Exploring a nanobody interface on a SUI1 homolog

The surface covered by this binder is a patch of helices and loops on the protein translation factor SUI1 homolog, with a mixture of charged and hydrophobic side chains. The binder is a nanobody whose three variable loops are CDR1, CDR2 and CDR3. All structures and binding effects here are predicted by computation, and none is measured.

Target sequence: MPRIVNPLDEMLFKEVLKEQQRIRVYTERARYGKIKTIIEGIDEKEFDLEEIAKKLKAKLACGGTAKNGRIELQGDHRDRIKKLLAELGFSEDLIEVE

Starting nanobody: QVQLVESGGRLVQTGGSLRLSCAASGDLFRIIFRGWFRQAPGKEREFVAAIHVLPPRTYYADSVAGRFTISRDNAKNTVALQMNSLKPEDTAIYYCAARLVDSEGNDWDYWGQGTQVTVSS

Here is the predicted structure of the unmutated complex.
């Protein structure tokens, strides 16, 4: 029998894809003079942007949505977003906050 | 902190089915895997099934593949294990577990109390 490969070890190799995502974070004006934070660059073919948005909204206690390949969050969250994305496994070195 | 609570374990006949549930509470932000392990009397705890959160994917031990299905419900705070075609060798205490994004090695960070599954002949 070959060496037993722990399924967990195989699952951990899948985290490499997160480390390769190049992410931009910036703000846009929203209705009524409000600001929204845009997260762009996460490959929606590989990641469920709605799930990521749900996690970020809960942590930041804000509204938002995922559509058109982007995550949009109500408010200006540029001061926290890099750390939060890193806590989800994305590489800080590839996250540019503008 | 994360708390995990299993439910649904009981006595069933060989060939029967059973659904286990694991409720999670607390700060789930950094959880990247939810899963099930089991421990039969006199044996080491073994992996049963896991679900990876980002990207979504399921994993199964060879001994249960095709018979067990792990899933997350609509709330995403509950993970279930549907166990079909049960055999006496599936008898064990079943533990749900959760793993953080930055955990090292094969250890999981949070564990439930366990729920007993007994499969009679």
């Amino acid at each position: 029998m070959p060496r037993i490969v722990n399924p967990l070890d195989e699952m951990l190799f899948k985290e490499v894809l997160k480390e390769q995502q190049r992410i931009r974070v910036y703000t846009e004006r929203a209705r009524y003079g409000k600001i929204k934070t845009i997260i762009e660059g996460i490959d929606e073919k590989e990641f469920d942007l709605e799930e990521i948005a749900k996690k970020l909204k809960a942590k930041l206690a804000c509204g938002g949505t995922a559509k058109n390949g982007r995550i949009e969050l109500q408010g200006d969250h540029r001061d926290r977003i890099k750390k939060l994305l890193a806590e989800l496994g994305f590489s800080e070195d590839l996250i540019e906050v503008e | 902190q994360v708390q995990l609570v299993e439910s649904g374990g009981r006595l069933v006949q060989t060939g029967g089915s059973l659904r286990l549930s694991c409720a999670a509470s607390g700060d789930l932000f950094r959880i990247i895997f939810r899963g099930w392990f089991r421990q039969a009397p006199g044996k080491e705890r073994e992996f049963v099934a896991a679900i990876h959160v980002l990207p979504p994917r399921t994993y199964y031990a060879d001994s249960v593949a095709g018979r067990f299905t792990i899933s997350r419900d609509n709330a995403k705070n509950t993970v279930a294990l549907q166990m079909n075609s049960l055999k006496p060798e599936d008898t064990a205490i079943y533990y749900c577990a959760a793993r953080l994004v930055d955990s090292e090695g094969n250890d999981w960070d949070y564990w439930g109390q366990g729920t007993q599954v007994t499969v009679s002949s």

Residues are numbered sequentially along each chain, without an antibody numbering scheme. Mutations are always in the binder, and each variant is compared with the parent sequence, the best design up to that point.

1. Does A50D, in CDR2, weaken binding? The starting nanobody cannot be placed reliably on the target, so Ala50 has no identifiable partners. Prediction: yes, binding is weaker. The variant's placement is also uncertain, leaving no contacts to explain the result. Ala50 stays.

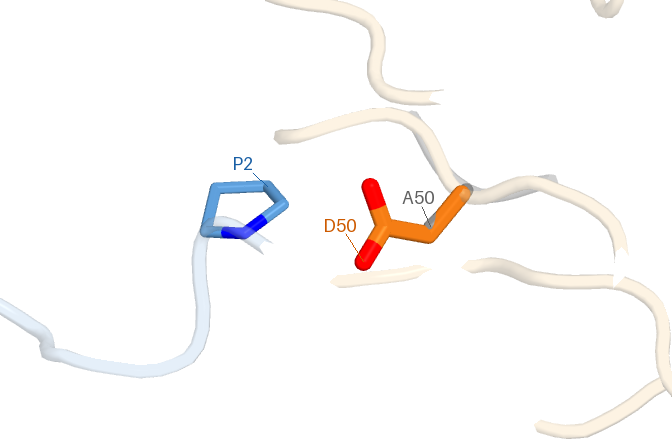
A50D near target Pro2, with the old binder laid onto the new pose; close-ups show old side chains gray, new ones orange and target residues blue. Each close-up shows one of several predicted models, with close polar atoms joined by dashes; the text follows the consensus of the predictions, so the two can differ.

2. Does L54I, also in CDR2, improve binding? Leu54 likewise has no dependable contacts. Prediction: yes, binding goes up. A credible pose emerges, with Ile54 against target Lys18, Phe47, Ile52 and Lys55 and a backbone hydrogen bond to Lys18. Isoleucine branches closer to the backbone than leucine, which may suit this hydrophobic patch. The variant becomes the parent sequence.

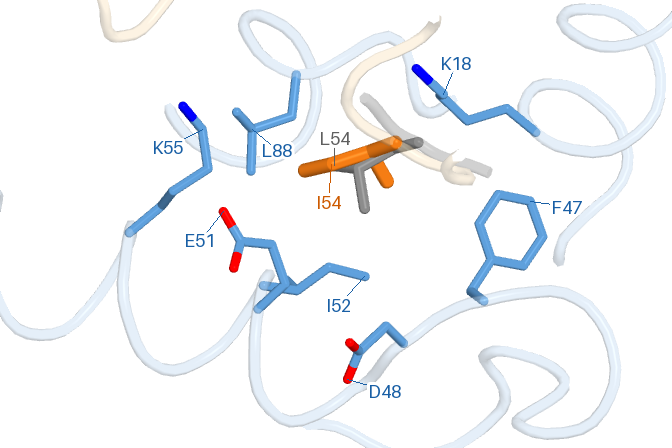
L54I with target Lys18, Phe47, Ile52 and Lys55.

3. What does F29L/H52M mean for binding? Phe29 in CDR1 rests against target Lys55, Lys59, Leu84, Glu87 and Leu88, while His52 touches target Lys14 and hydrogen-bonds to Glu15. Prediction: greatly reduced binding. The pose becomes unreliable. Losing the aromatic ring, the hydrogen bond or both could be responsible, and neither mutation is kept.

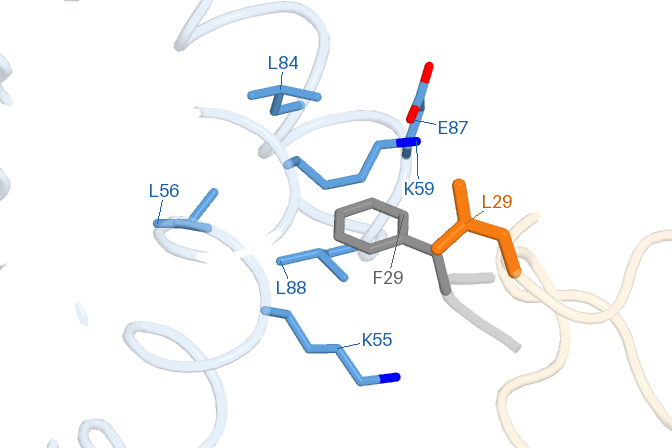
F29L with target Lys55, Lys59, Leu84 and Leu88.

4. How does P56F affect the bound state? Pro56 in CDR2 has no lasting contact with the target. Prediction: the bound state is stabilised. Phe56 finds no consistent partner either, and binder Asp27 and Arg99 lose contact with target Lys59 and Leu8, respectively. The contacts do not explain the gain, though removing a proline may let the loop relax. P56F is carried forward.

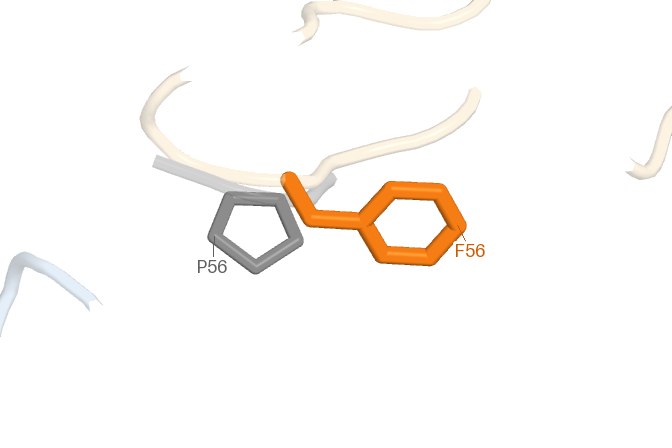
P56F, with no target residue close enough to draw.

5. Does binding drop with E104K? Glu104 in CDR3 does not consistently reach the target. Prediction: no, it holds about steady. Lys104 also stays clear, probably explaining why the charge reversal matters so little. The parent sequence is retained.

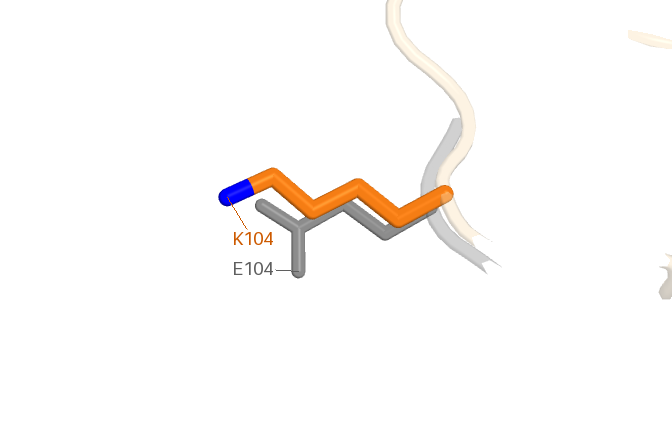
E104K, with no target residue within drawing range.

6. Does P55L make the nanobody a weaker binder? Pro55 in CDR2 touches only target Phe47. Prediction: no, a stronger one. Leu55 reaches target Phe13, Val16, Glu46 and Phe47, plausibly covering more hydrophobic surface. The pose shifts: binder Leu28 and Phe29 gain backbone hydrogen bonds to target Lys55, while some contacts with target Met11 and Glu15 disappear. P55L joins the parent sequence.

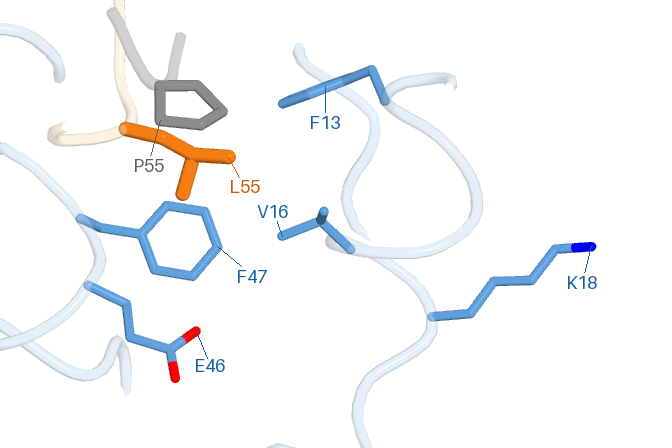
P55L with target Phe13, Val16, Glu46 and Phe47.

7. Does F29I/N106Q improve binding? Phe29 now contacts target Leu56 alongside its earlier partners, and Asn106 in CDR3 grazes target Ile4 and Asn6. Prediction: no, binding is far worse. Ile29 loses target Leu56, Glu87 and the backbone bond to Lys55, while Gln106 remains peripheral. The smaller side chain at 29 is the likelier cause, although the pair cannot prove it. Both are discarded.

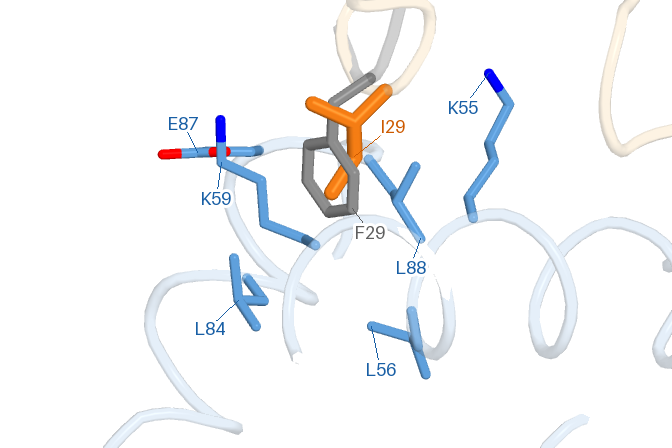
F29I with target Lys55, Leu56, Glu87 and Leu88.

8. What follows from L28T/I54K? The backbone of Leu28 hydrogen-bonds to target Lys55. Ile54 sits among target Phe13, Phe47, Ile52, Lys55 and Phe90, with a backbone bond to Asp48. Prediction: greatly reduced binding. No trustworthy pose remains. Burying a charge in that greasy site is probably costly, but L28T may contribute too. The parent sequence stands.

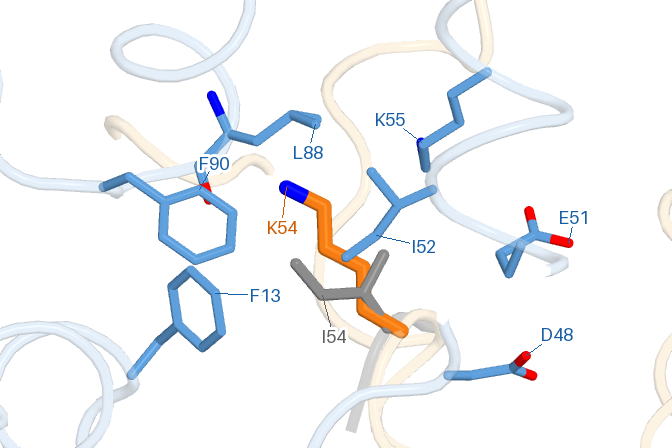
I54K, laid onto the earlier design's pose, with target Phe13, Ile52, Lys55 and Phe90.

9. How does N106L affect the bound state? Asn106 only brushes target Ile4 and Asn6. Prediction: the bound state is essentially unaltered. Leu106 meets target Val5, while binder Phe29 loses target Leu56 and binder Ile31 loses its backbone bond to target Lys55. These changes may offset each other, or each may be minor. Asn106 stays.

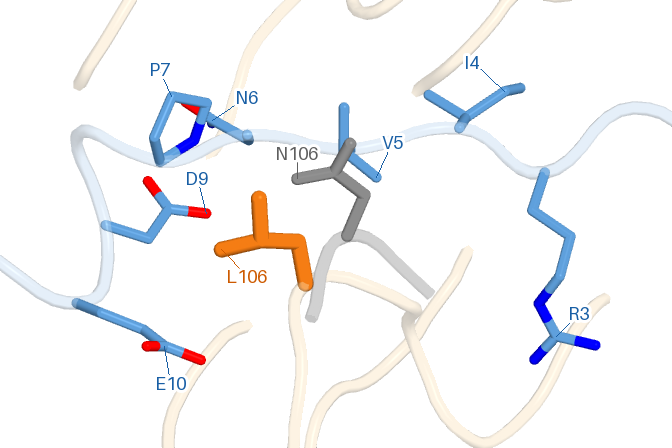
N106L with target Ile4, Val5 and Asn6.

10. Does binding drop with F29S/Y59W? Phe29 spans the site around target Lys55, Leu84 and Leu88, and Tyr59 in CDR2 leans on target Leu8. Prediction: yes, it drops steeply. Ser29 keeps only target Lys59, to which it hydrogen-bonds, and Trp59 has no persistent partner. One polar bond seems a poor exchange for the hydrophobic contacts lost at both positions. Neither mutation is adopted.

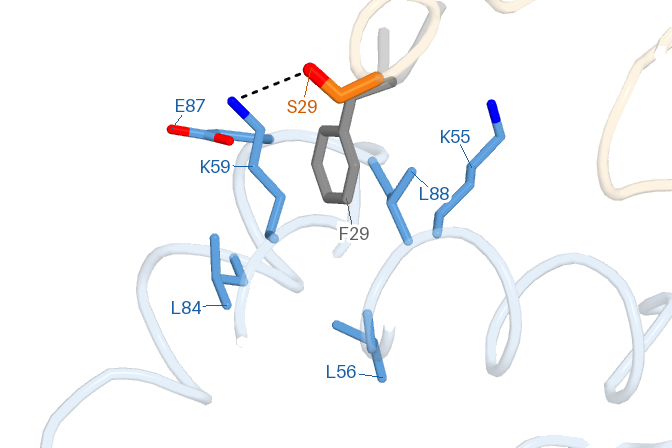
F29S with target Lys55, Lys59, Leu84 and Leu88.

11. Does I31T/W108L weaken binding? Ile31 in CDR1 makes a backbone hydrogen bond to target Lys55, and Trp108 in CDR3 touches target Leu8. Prediction: yes, binding is weaker. Thr31 merely skims Lys55 and Leu108 loses touch with the target, although binder Arg30 gains a salt bridge to target Glu87. Either mutation could account for the decline, and both are dropped.

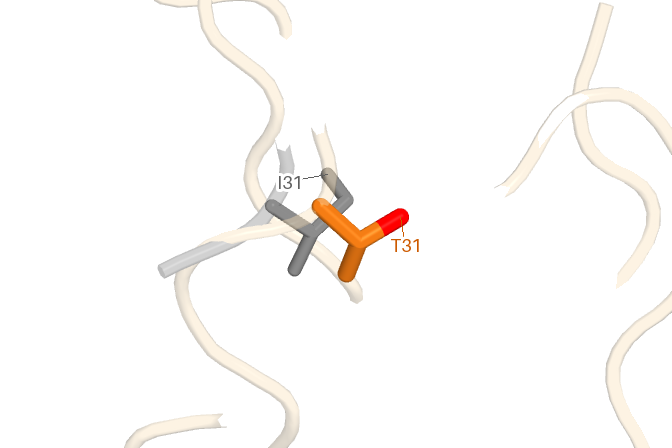
I31T, with no target residue near enough to show.

12. Does F29L alone improve binding? Phe29 contacts target Lys55, Leu56, Lys59, Leu84, Glu87 and Leu88. Prediction: no, binding is far worse. Leu29 loses Leu56, Leu84 and the backbone bond to Lys55. This isolates position 29 and suggests that hydrophobicity is not enough: the broad, flat ring probably fills the site in a way leucine cannot. Phe29 stays.

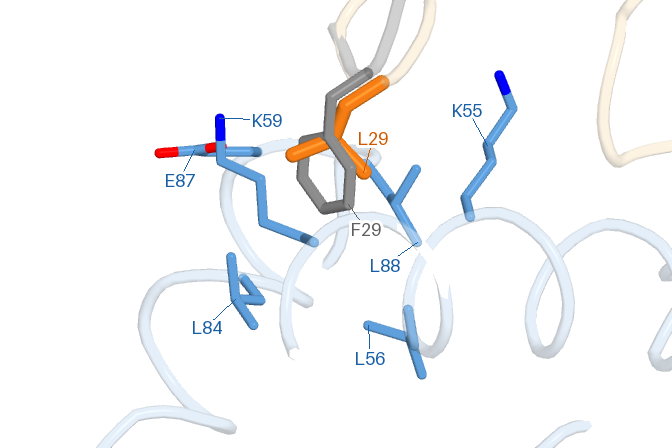
F29L with target Lys55, Leu56, Leu84 and Leu88.

13. What does H52Q/F56I mean for binding? In the current pose, His52 touches target Phe13, and Phe56 lies along target Glu46, Phe47 and Asp48, backbone-bonded to Glu46. Prediction: essentially unaltered binding. Gln52 makes only faint contact with Phe13, but Ile56 preserves the partners of Phe56 and its hydrogen bond. Position 56 apparently does not need a ring. The parent sequence is unchanged.

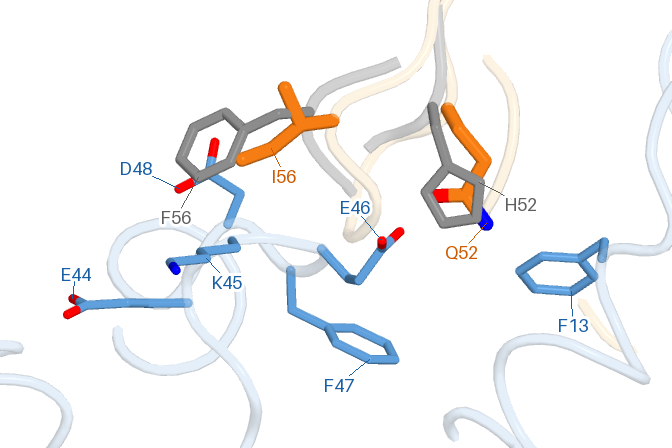
H52Q/F56I with target Phe13, Glu46, Phe47 and Asp48.

14. How does L55N/F56N affect the bound state? Leu55 covers target Phe13, Val16, Glu46 and Phe47, and Phe56 follows the loop from target Glu46 to Asp48. Prediction: the bound state is destabilised. The pose moves, Asn55 keeps only Phe47 of those partners, and Asn56 scarcely reaches Asp48. Target Glu19 gains a hydrogen bond from binder Asn55 and a salt bridge from binder Arg57, but these apparently cannot replace the hydrophobic packing and backbone pairing. The pair is set aside.

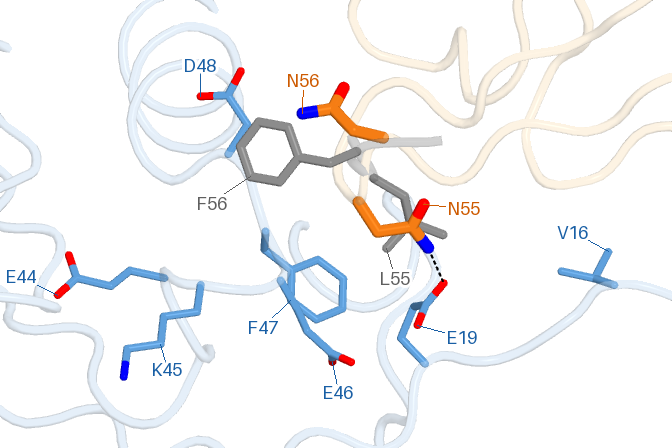
L55N/F56N with target Val16, Glu19, Phe47 and Asp48.

15. Does binding drop with R30L/I31V? Arg30 in CDR1 lightly touches target Lys55 and Glu87, and the Ile31 backbone bonds to Lys55. Prediction: no, it climbs. Leu30 and Val31 keep those same contacts. Elsewhere, binder Arg99 gains a salt bridge to target Asp9, binder Asn74 hydrogen-bonds to target Asp48 and binder Ile54 reaches target Glu51, while a few hydrophobic contacts lapse. The benefit may be indirect and cannot be assigned to either mutation. Both are carried forward.

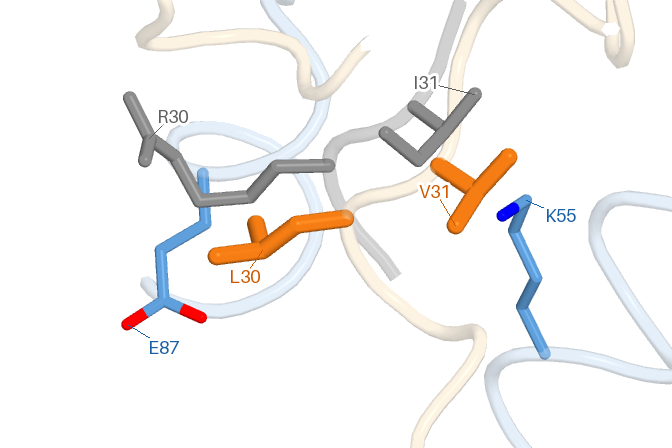
R30L/I31V with target Lys55 and Glu87.

16. Does F29K weaken binding? Phe29 lies against target Lys55, Lys59, Leu84, Glu87 and Leu88, with its backbone bonded to Lys55. Prediction: yes, binding is far weaker. The variant cannot be placed with confidence. Lysine removes the ring and brings a positive charge near two target lysines, both plausible penalties. Phe29 is retained.

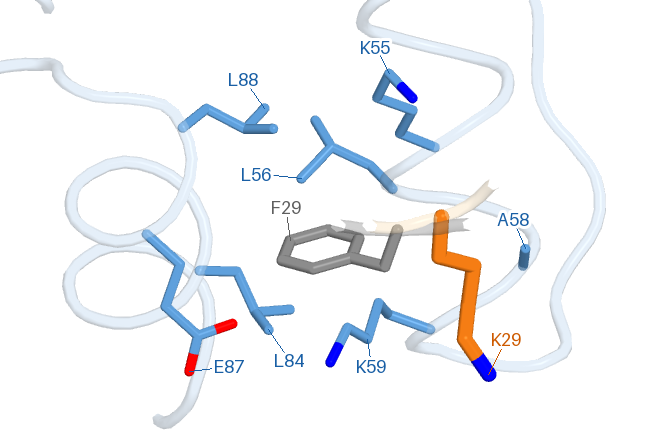
F29K with target Lys55, Lys59, Leu84 and Leu88.

The best design is R30L/I31V/L54I/P55L/P56F. It has a confidently modelled interface and is predicted to bind far better than the starting nanobody.

Final nanobody: QVQLVESGGRLVQTGGSLRLSCAASGDLFLVIFRGWFRQAPGKEREFVAAIHVILFRTYYADSVAGRFTISRDNAKNTVALQMNSLKPEDTAIYYCAARLVDSEGNDWDYWGQGTQVTVSS

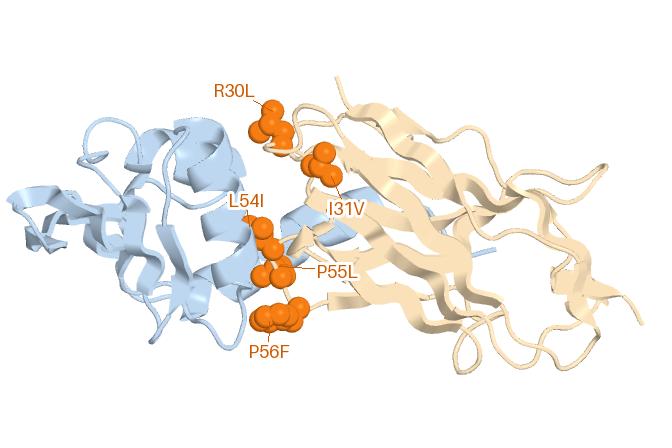
The whole final complex, with the target pale blue, the binder pale orange and side chains that differ from the start as orange spheres.

For this target, the predictions favor two hydrophobic anchors. One is phenylalanine at binder position 29, against target Leu84, Leu88 and the stems of Lys55 and Lys59, with the CDR1 backbone hydrogen-bonded to Lys55. The other is in CDR2: isoleucine at 54 against target Phe13 and Ile52, leucine at 55 against target Leu12, Phe13, Val16 and Phe47, and phenylalanine or probably isoleucine at 56. The backbones of binder residues 54 and 56 pair with target Asp48 and Glu46.

Around these anchors, the favored design has leucine at 30 and valine at 31, and its arginines 57, 72 and 99 form salt bridges with target Glu46, Asp48 and Asp9, respectively, though no variant tests them. Positions 104 and 106 tolerate the single mutations tried. The predictions argue against replacing Phe29 or restoring proline at 55 or 56 and, from paired mutations only, against a charge at 54 or small polar residues at 55 and 56.